Fitting a minibinder to a helical face of HpxZ

The surface this binder covers on the oxalurate catabolism protein HpxZ is mostly the exposed side of one helix, lined with alanines, glutamates and histidines, with a neighboring helix and strands at its margins. The binder is a helical miniprotein of 65 residues.

Target sequence: MSIDTASIDLPEVIAEVTAAFHAYEHALMHDDIAAMDALFHAAPSTVRYGVGEVLYGSEAIRAFRIGRGGSPQRQLVHVAVHGFGQDLATTHAEFVREGSTAHGRQSQTWVRFTDGWKVVAAHVSLQGSHA

Starting binder sequence: VSMEELILRAASRAMAAMPIDTARRYLRRFLKFLGLPHSEAESERLFRAWRRGGEDAFRDYMRRR

Structure prediction before any mutation:
Amino acid sequence: MSIDTASIDLPEVIAEVTAAFHAYEHALMHDDIAAMDALFHAAPSTVRYGVGEVLYGSEAIRAFRIGRGGSPQRQLVHVAVHGFGQDLATTHAEFVREGSTAHGRQSQTWVRFTDGWKVVAAHVSLQGSHA
Amino acid sequence: VSMEELILRAASRAMAAMPIDTARRYLRRFLKFLGLPHSEAESERLFRAWRRGGEDAFRDYMRRR
Repeated sequence: MSIDTASIDLPEVIAEVTAAFHAYEHALMHDDIAAMDALFHAAPSTVRYGVGEVLYGSEAIRAFRIGRGGSPQRQLVHVAVHGFGQDLATTHAEFVREGSTAHGRQSQTWVRFTDGWKVVAAHVSLQGSHA
Repeated sequence: VSMEELILRAASRAMAAMPIDTARRYLRRFLKFLGLPHSEAESERLFRAWRRGGEDAFRDYMRRR
């Protein structure tokens, strides 16, 4: 089944994914591993590319969060949310970490499952100065 | 119905699954994100209304603005 343009950015999809994204941000800033895991799809296909790591599968992602001991505090400076039909969305955020002026970027792909919206893929990078 | 109203109502469902203190802090950050009044007093007043009336409290709040 293909997506028609009338179902791009459906208001309820935008609203639900925005709320879920900010729930994830809240969990991340408080190192609430259980809440972060609950917002990631529990499957071997789930992927997270971090600033310094490559993680295939929800079990690897959870193990990384446990071993990390928290994430640097950050401020969101831009957030974009888009929906594609009822069950697929993307979020993109720009952020600045505490004590730094370099921007970071985060992209997440969200899918609606029977128990809510979950991240199936995530990518986090810092804006480099590799001129 | 404004996008802000829809987002707050979706946030109500997320808050219902949180411990109470977590939901309180989430709401204040969320109001800040939306550019709505988010002082401790303003957010606490809205949070208490939400405790009493759930999603309807957020709808009523947005429609009075």

Every structure and outcome here reflects a model's view of the interface, computed rather than measured. Each design makes one or two swaps in the parent sequence, meaning the best one so far.

The F33R variant is predicted to be a weaker binder than the parent sequence. The swap replaces an aromatic ring on the binder's second helix with a long, positively charged side chain. Neither version can be placed reliably on the target, so no contact explains the loss, and Phe33 stays.

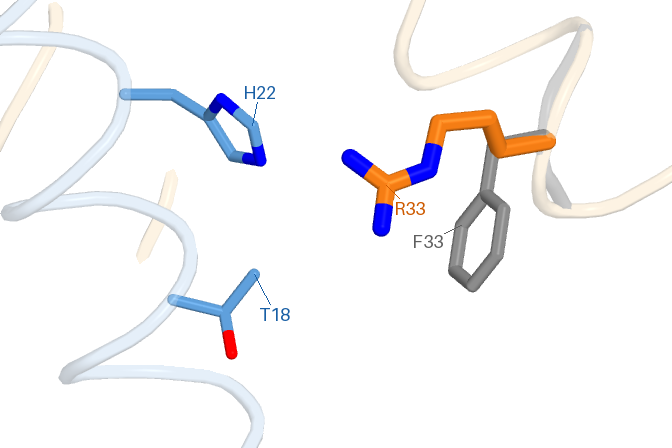
F33R near target Thr18 and His22, with the old binder laid onto the new pose, the old side chain gray, the new one orange and target residues blue. Only one of the repeated predictions is pictured each time, with dashes for its possible hydrogen bonds; the text counts only contacts that most of the models share.

For I7H with F33S, the predicted result is a loss of binding. Each of the binder's first two helices trades a hydrophobic side chain for a more polar one. That may remove surface worth burying, but the binding geometry remains uncertain, and both swaps are dropped.

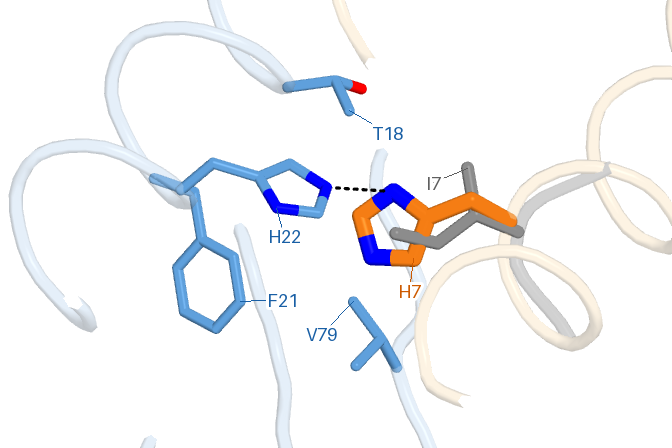
I7H near target Thr18, Phe21, His22 and Val79, with the old binder laid onto the new pose.

With A11R and F30V, computed binding comes out weaker than for the parent sequence. The first helix gains a bulky, charged residue, while the second exchanges a ring for a short, branched one. Without a trustworthy arrangement of the chains the cause stays open, and neither swap is kept.

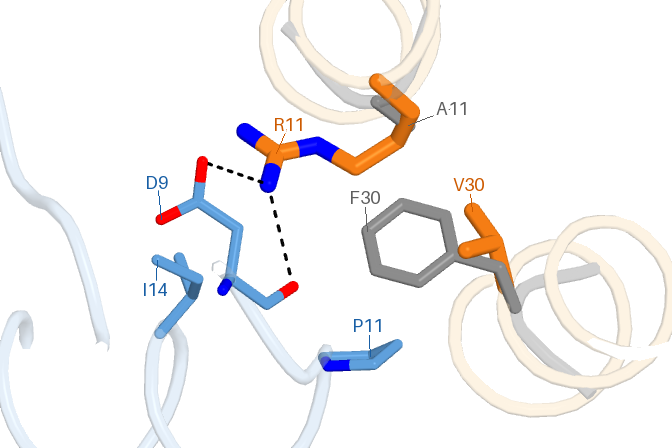
F30V and A11R with target Asp9, Pro11 and Ile14, the old binder superposed on the new pose.

From what the model says, I7V with R25E likely diminishes binding. Binder position 7 loses a methyl group, and position 25, on the second helix, reverses its charge. The complex is again too uncertain to interpret, so the starting sequence remains the parent.

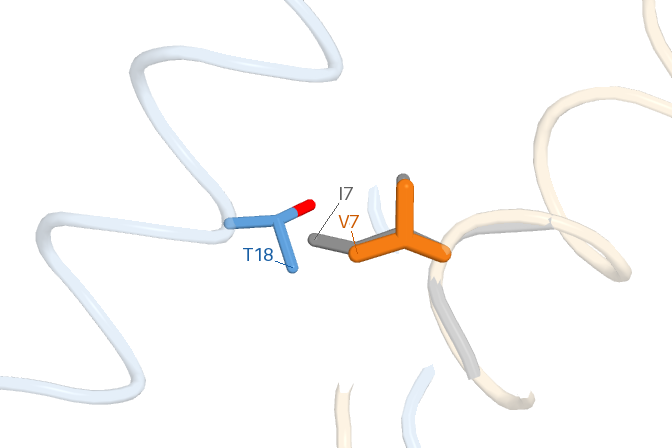
I7V beside target Thr18, with the old binder laid onto the new pose.

The design carrying I7W and A10L is expected to bind less tightly than the parent sequence. Both swaps add hydrophobic bulk to the same side of the first helix, yet the binder still finds no definite seat. There are no dependable contacts to reason from, and the pair is set aside.

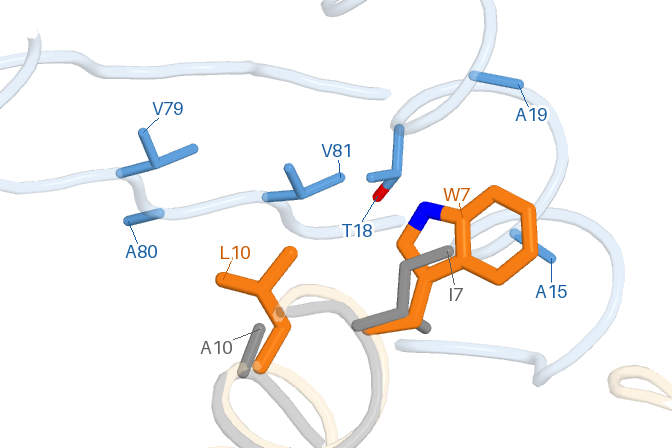
I7W and A10L with target Ala15, Thr18, Ala19 and Val79 to Val81, the old binder superposed on the new pose.

The A14Y variant is predicted to be a stronger binder than the parent sequence. The complex now has a well-defined arrangement, with Tyr14 on the binder's first helix lying over target Ala19, Ala20 and Ala23. Alanines leave a low, nonpolar patch on a helix, and a broad ring plausibly covers it where a methyl group could not reach. A14Y is carried forward.

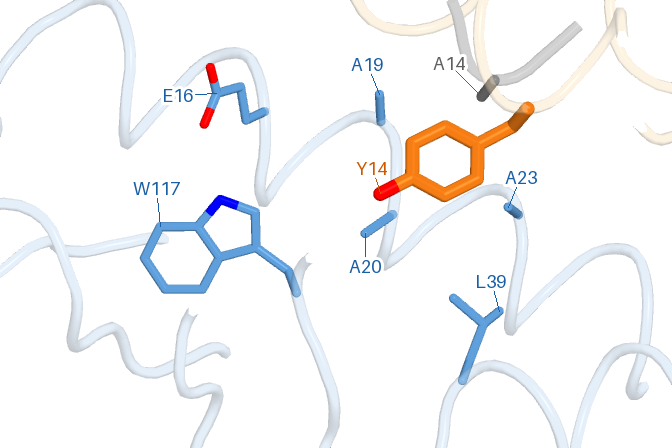
A14Y among target Glu16, Ala19, Ala20, Ala23, Leu39 and Trp117.

The prediction for A10L with Y26M is a large loss of binding. In the parent, binder Ala10 sits against target Glu16, while Tyr26 on the second helix rests on target His22, Ala23 and His26 and hydrogen bonds to the backbone of Ala19. After the swaps, the model can no longer place the binder with confidence. Leucine may crowd a close approach, or flexible methionine may substitute poorly for a ring. Both are discarded.

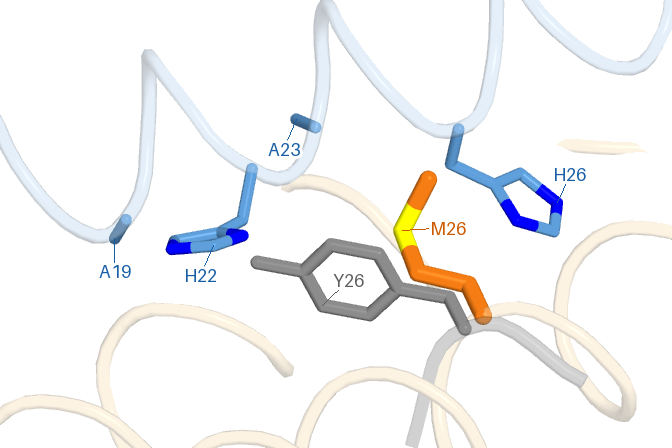
Y26M with target Ala19, His22, Ala23 and His26.

With R29V, modelled binding comes out about equal to that of the parent sequence. Arg29, on the binder's second helix, only grazes target His26 and Met29, and valine makes no lasting contact. The arginine apparently contributes little, but nothing is gained by removing it, so the parent stands.

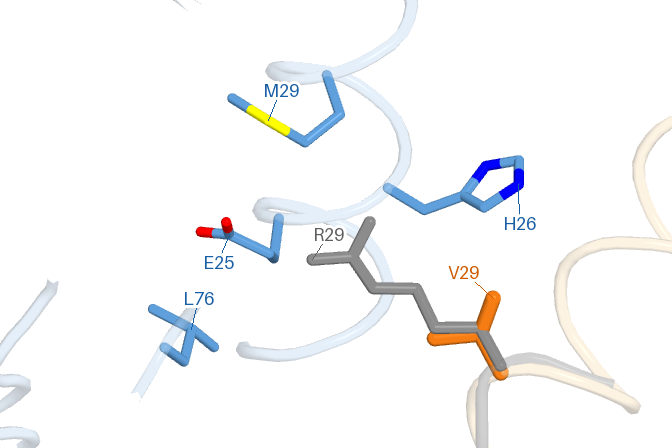
R29V with target Glu25, His26, Met29 and Leu76.

According to the model, Y26F likely enhances binding by a wide margin. Removing the hydroxyl gives up the hydrogen bond to the backbone of target Ala19, while the ring stays against His22, Ala23 and His26. A helical backbone already has its own hydrogen-bond partners, so the hydroxyl may have earned too little to repay being stripped of water, or it may have held the ring at an awkward angle. Phe26 joins the parent sequence.

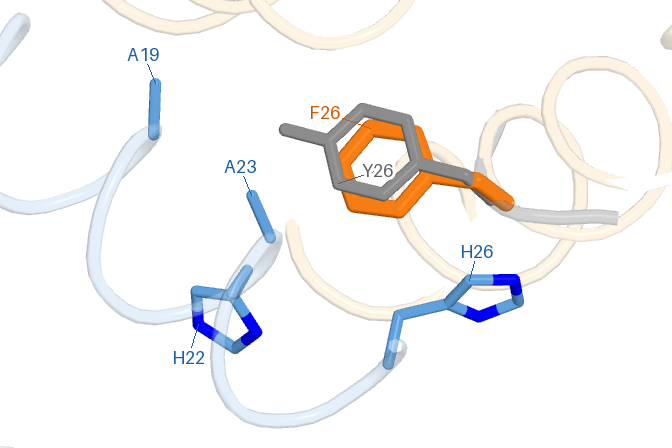
Y26F with target Ala19, His22, Ala23 and His26.

The design with F26V and F33Q is predicted to bind less tightly than the parent sequence. Binder Val26 still meets target His26 but falls short of His22 and Ala23, and binder Gln33 keeps target His22 while losing Thr18. New contacts from binder Met3 to target Ala15 and binder Arg29 to target Glu25 do not make up the difference. The missing ring at position 26 is a reasonable suspect, though the swaps are not separated. The design is dropped.

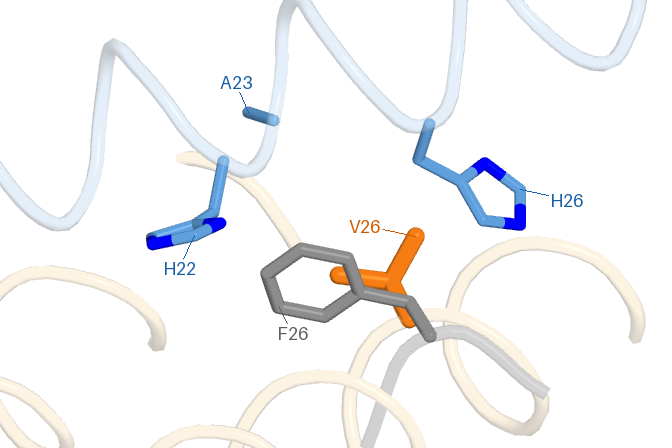
F26V beside target His22, Ala23 and His26.

The variant combining R25D and F33Q is predicted to be a much stronger binder than the parent sequence. Binder Arg25 only brushes target His26 and His30, whereas Asp25 hydrogen bonds to both, and a carboxylate is a natural partner for histidine NH groups. Binder Gln33 again touches target His22 without Thr18. Elsewhere, binder Met3 picks up target Ala15, and binder Tyr14 loses a contact with target Leu39. The new hydrogen bonds are an appealing explanation, but neither swap is tested alone. Both go forward.

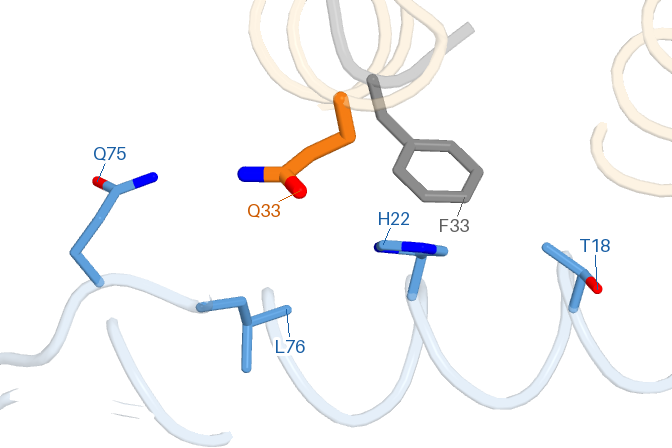
F33Q with target Thr18, His22, Gln75 and Leu76.

For R29Y with F30L, the computed result is a gain in binding. Where binder Arg29 skims target His26 and His30, Tyr29 lies against His22, Glu25 and His26 and hydrogen bonds to His22. Binder Leu30 preserves the contact that Phe30 makes with target His22, and binder Ile7 now reaches target Ala19. Tyrosine seems to fill a space that neither arginine nor valine uses, although leucine may share the credit. The pair enters the parent sequence.

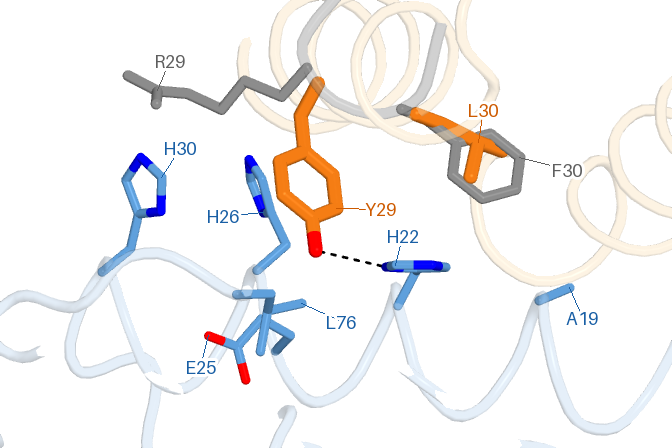
R29Y and F30L among target Ala19, His22, Glu25, His26, His30 and Leu76.

With I7T and R28Q, predicted binding is about level with the parent sequence. Binder Ile7 spans target Ala15, Thr18 and Ala19, and the similarly branched threonine gives up only Ala15. Position 28, on the binder's second helix, has no persistent contact as either residue. The swaps appear tolerated but are not retained.

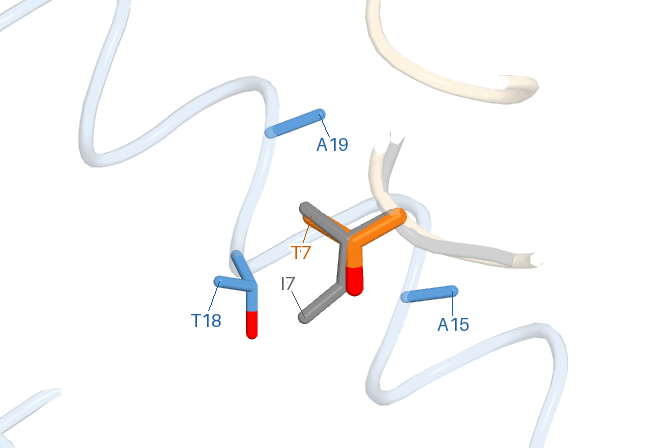
I7T beside target Ala15, Thr18 and Ala19.

As the model sees it, A11S likely has no effect on binding. Alanine and serine at this first-helix position both make only glancing contact with target Ala19, and the added hydroxyl finds no partner on the target. Binder Ile7 slips off target Ala19 at no evident cost. The parent keeps Ala11.

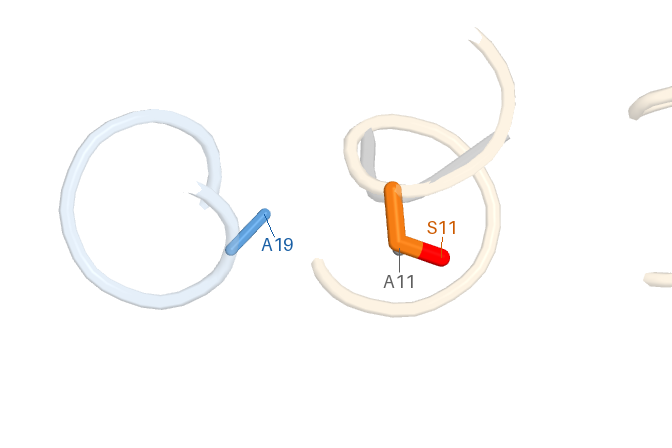
A11S beside target Ala19.

The design carrying A10V and L30F is expected to bind less tightly than the parent sequence. Binder Val10 adds target Ala15 and Ala19 to the Glu16 contact of alanine, and binder Phe30 reaches Ala19 as well as His22, while binder Ile7 loses Ala19. The contacts alone do not explain the decline. Perhaps the larger side chains crowd each other around target Ala19 and hold the helices apart. Neither swap is kept.

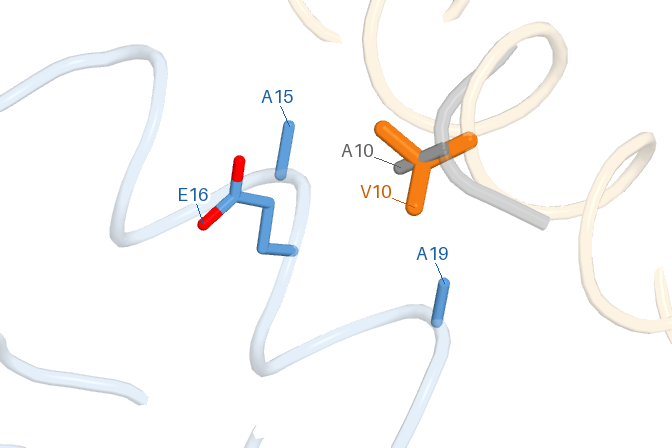
A10V beside target Ala15, Glu16 and Ala19.

The variant with Y14T and F26L is modelled as a weaker binder than the parent sequence. Binder Tyr14 covers target Ala19, Ala20, Ala23 and, in this parent, Leu39, whereas threonine scarcely reaches Ala23. Binder Leu26 keeps target Ala23 and His26 but loses His22, which also loses its hydrogen bond with binder Tyr29. Removing either ring could account for the result, and the parent keeps both.

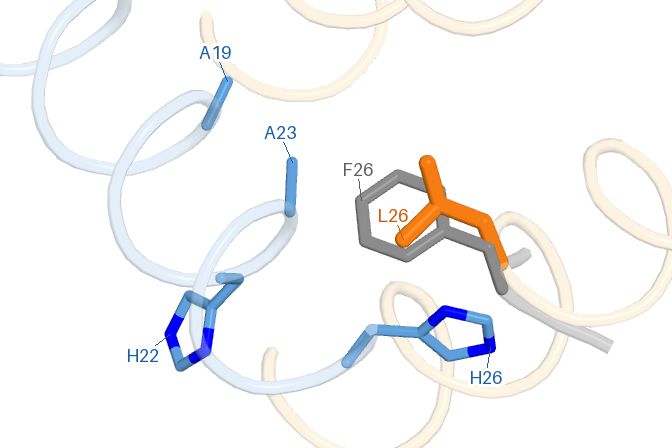
F26L with target Ala19, His22, Ala23 and His26.

The prediction for F26T is a large loss of binding. Threonine touches target His26 and even hydrogen bonds to it, but gives up His22 and Ala23, and binder Asp25 loses its own bond to His26. The new polar contact therefore seems merely to replace an existing one, while the broad coverage of the ring disappears. This single swap ties the loss directly to binder position 26, and Phe26 stays.

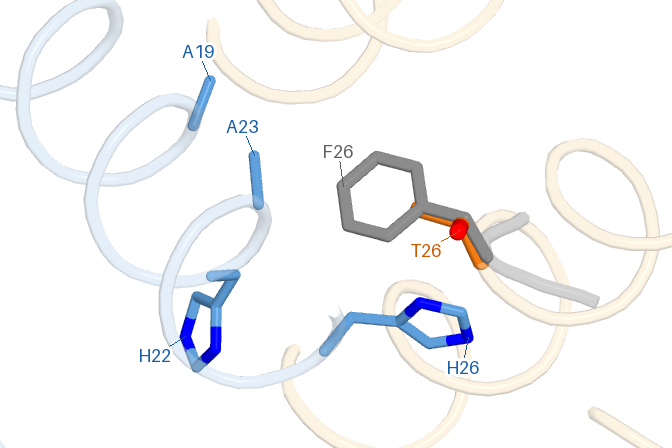
F26T with target Ala19, His22, Ala23 and His26.

With K32M, computed binding comes out about equal to that of the parent sequence. Neither lysine nor methionine at this second-helix position engages the target consistently, which probably explains why removing the charge matters so little. The swap is not adopted.

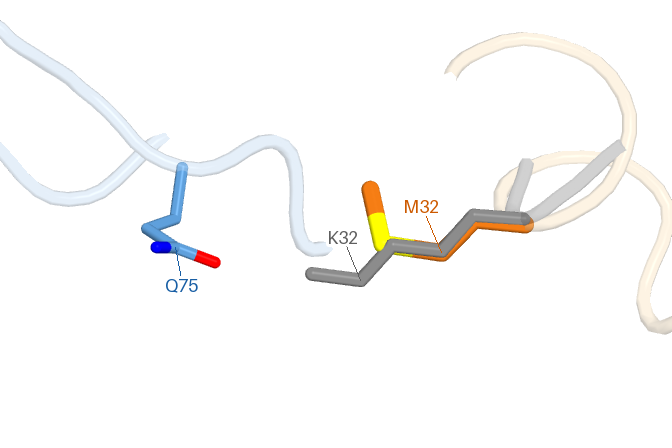
K32M with target Gln75.

The best design overall carries A14Y, R25D, Y26F, R29Y, F30L and F33Q. It is predicted to bind far better than the starting sequence, and its interface is modelled with confidence.

Final binder sequence: VSMEELILRAASRYMAAMPIDTARDFLRYLLKQLGLPHSEAESERLFRAWRRGGEDAFRDYMRRR

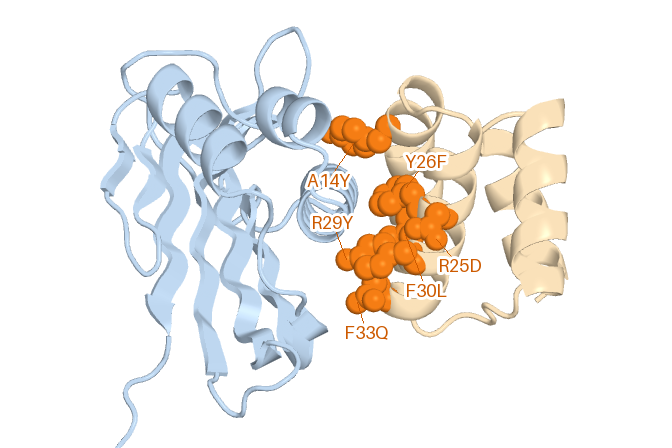
The whole final complex, with the target pale blue, the binder pale orange and the side chains that differ from the start as orange spheres.

What the predictions favor on this target is aromatic coverage of the alanine patch and nearby histidines, with polar partners for the histidine side chains. The firmest evidence, from single swaps, is for binder Tyr14 over target Ala19, Ala20 and Ala23, and for binder Phe26 against target His22, Ala23 and His26. Paired swaps support a short carboxylate at binder position 25 for target His26 and His30, along with tyrosine at 29, leucine at 30 and glutamine at 33 around target His22. On the binder's first helix, Met3, Leu6, Ile7 and a small Ala10 extend the largely nonpolar contact along the target from Pro11 to Ala19.

The changes to avoid are a hydroxyl on the ring at binder position 26, or a nonaromatic residue in its place. Shrinking position 14 and enlarging position 10 also look unfavorable, though the evidence at 10 comes only from paired swaps. Positions 11, 28 and 32 seem indifferent to the swaps tried, and position 7 tolerates threonine. An added contact or hydrogen bond does not by itself improve predicted binding here, so it is best judged by whether the rings and their neighbors keep their places.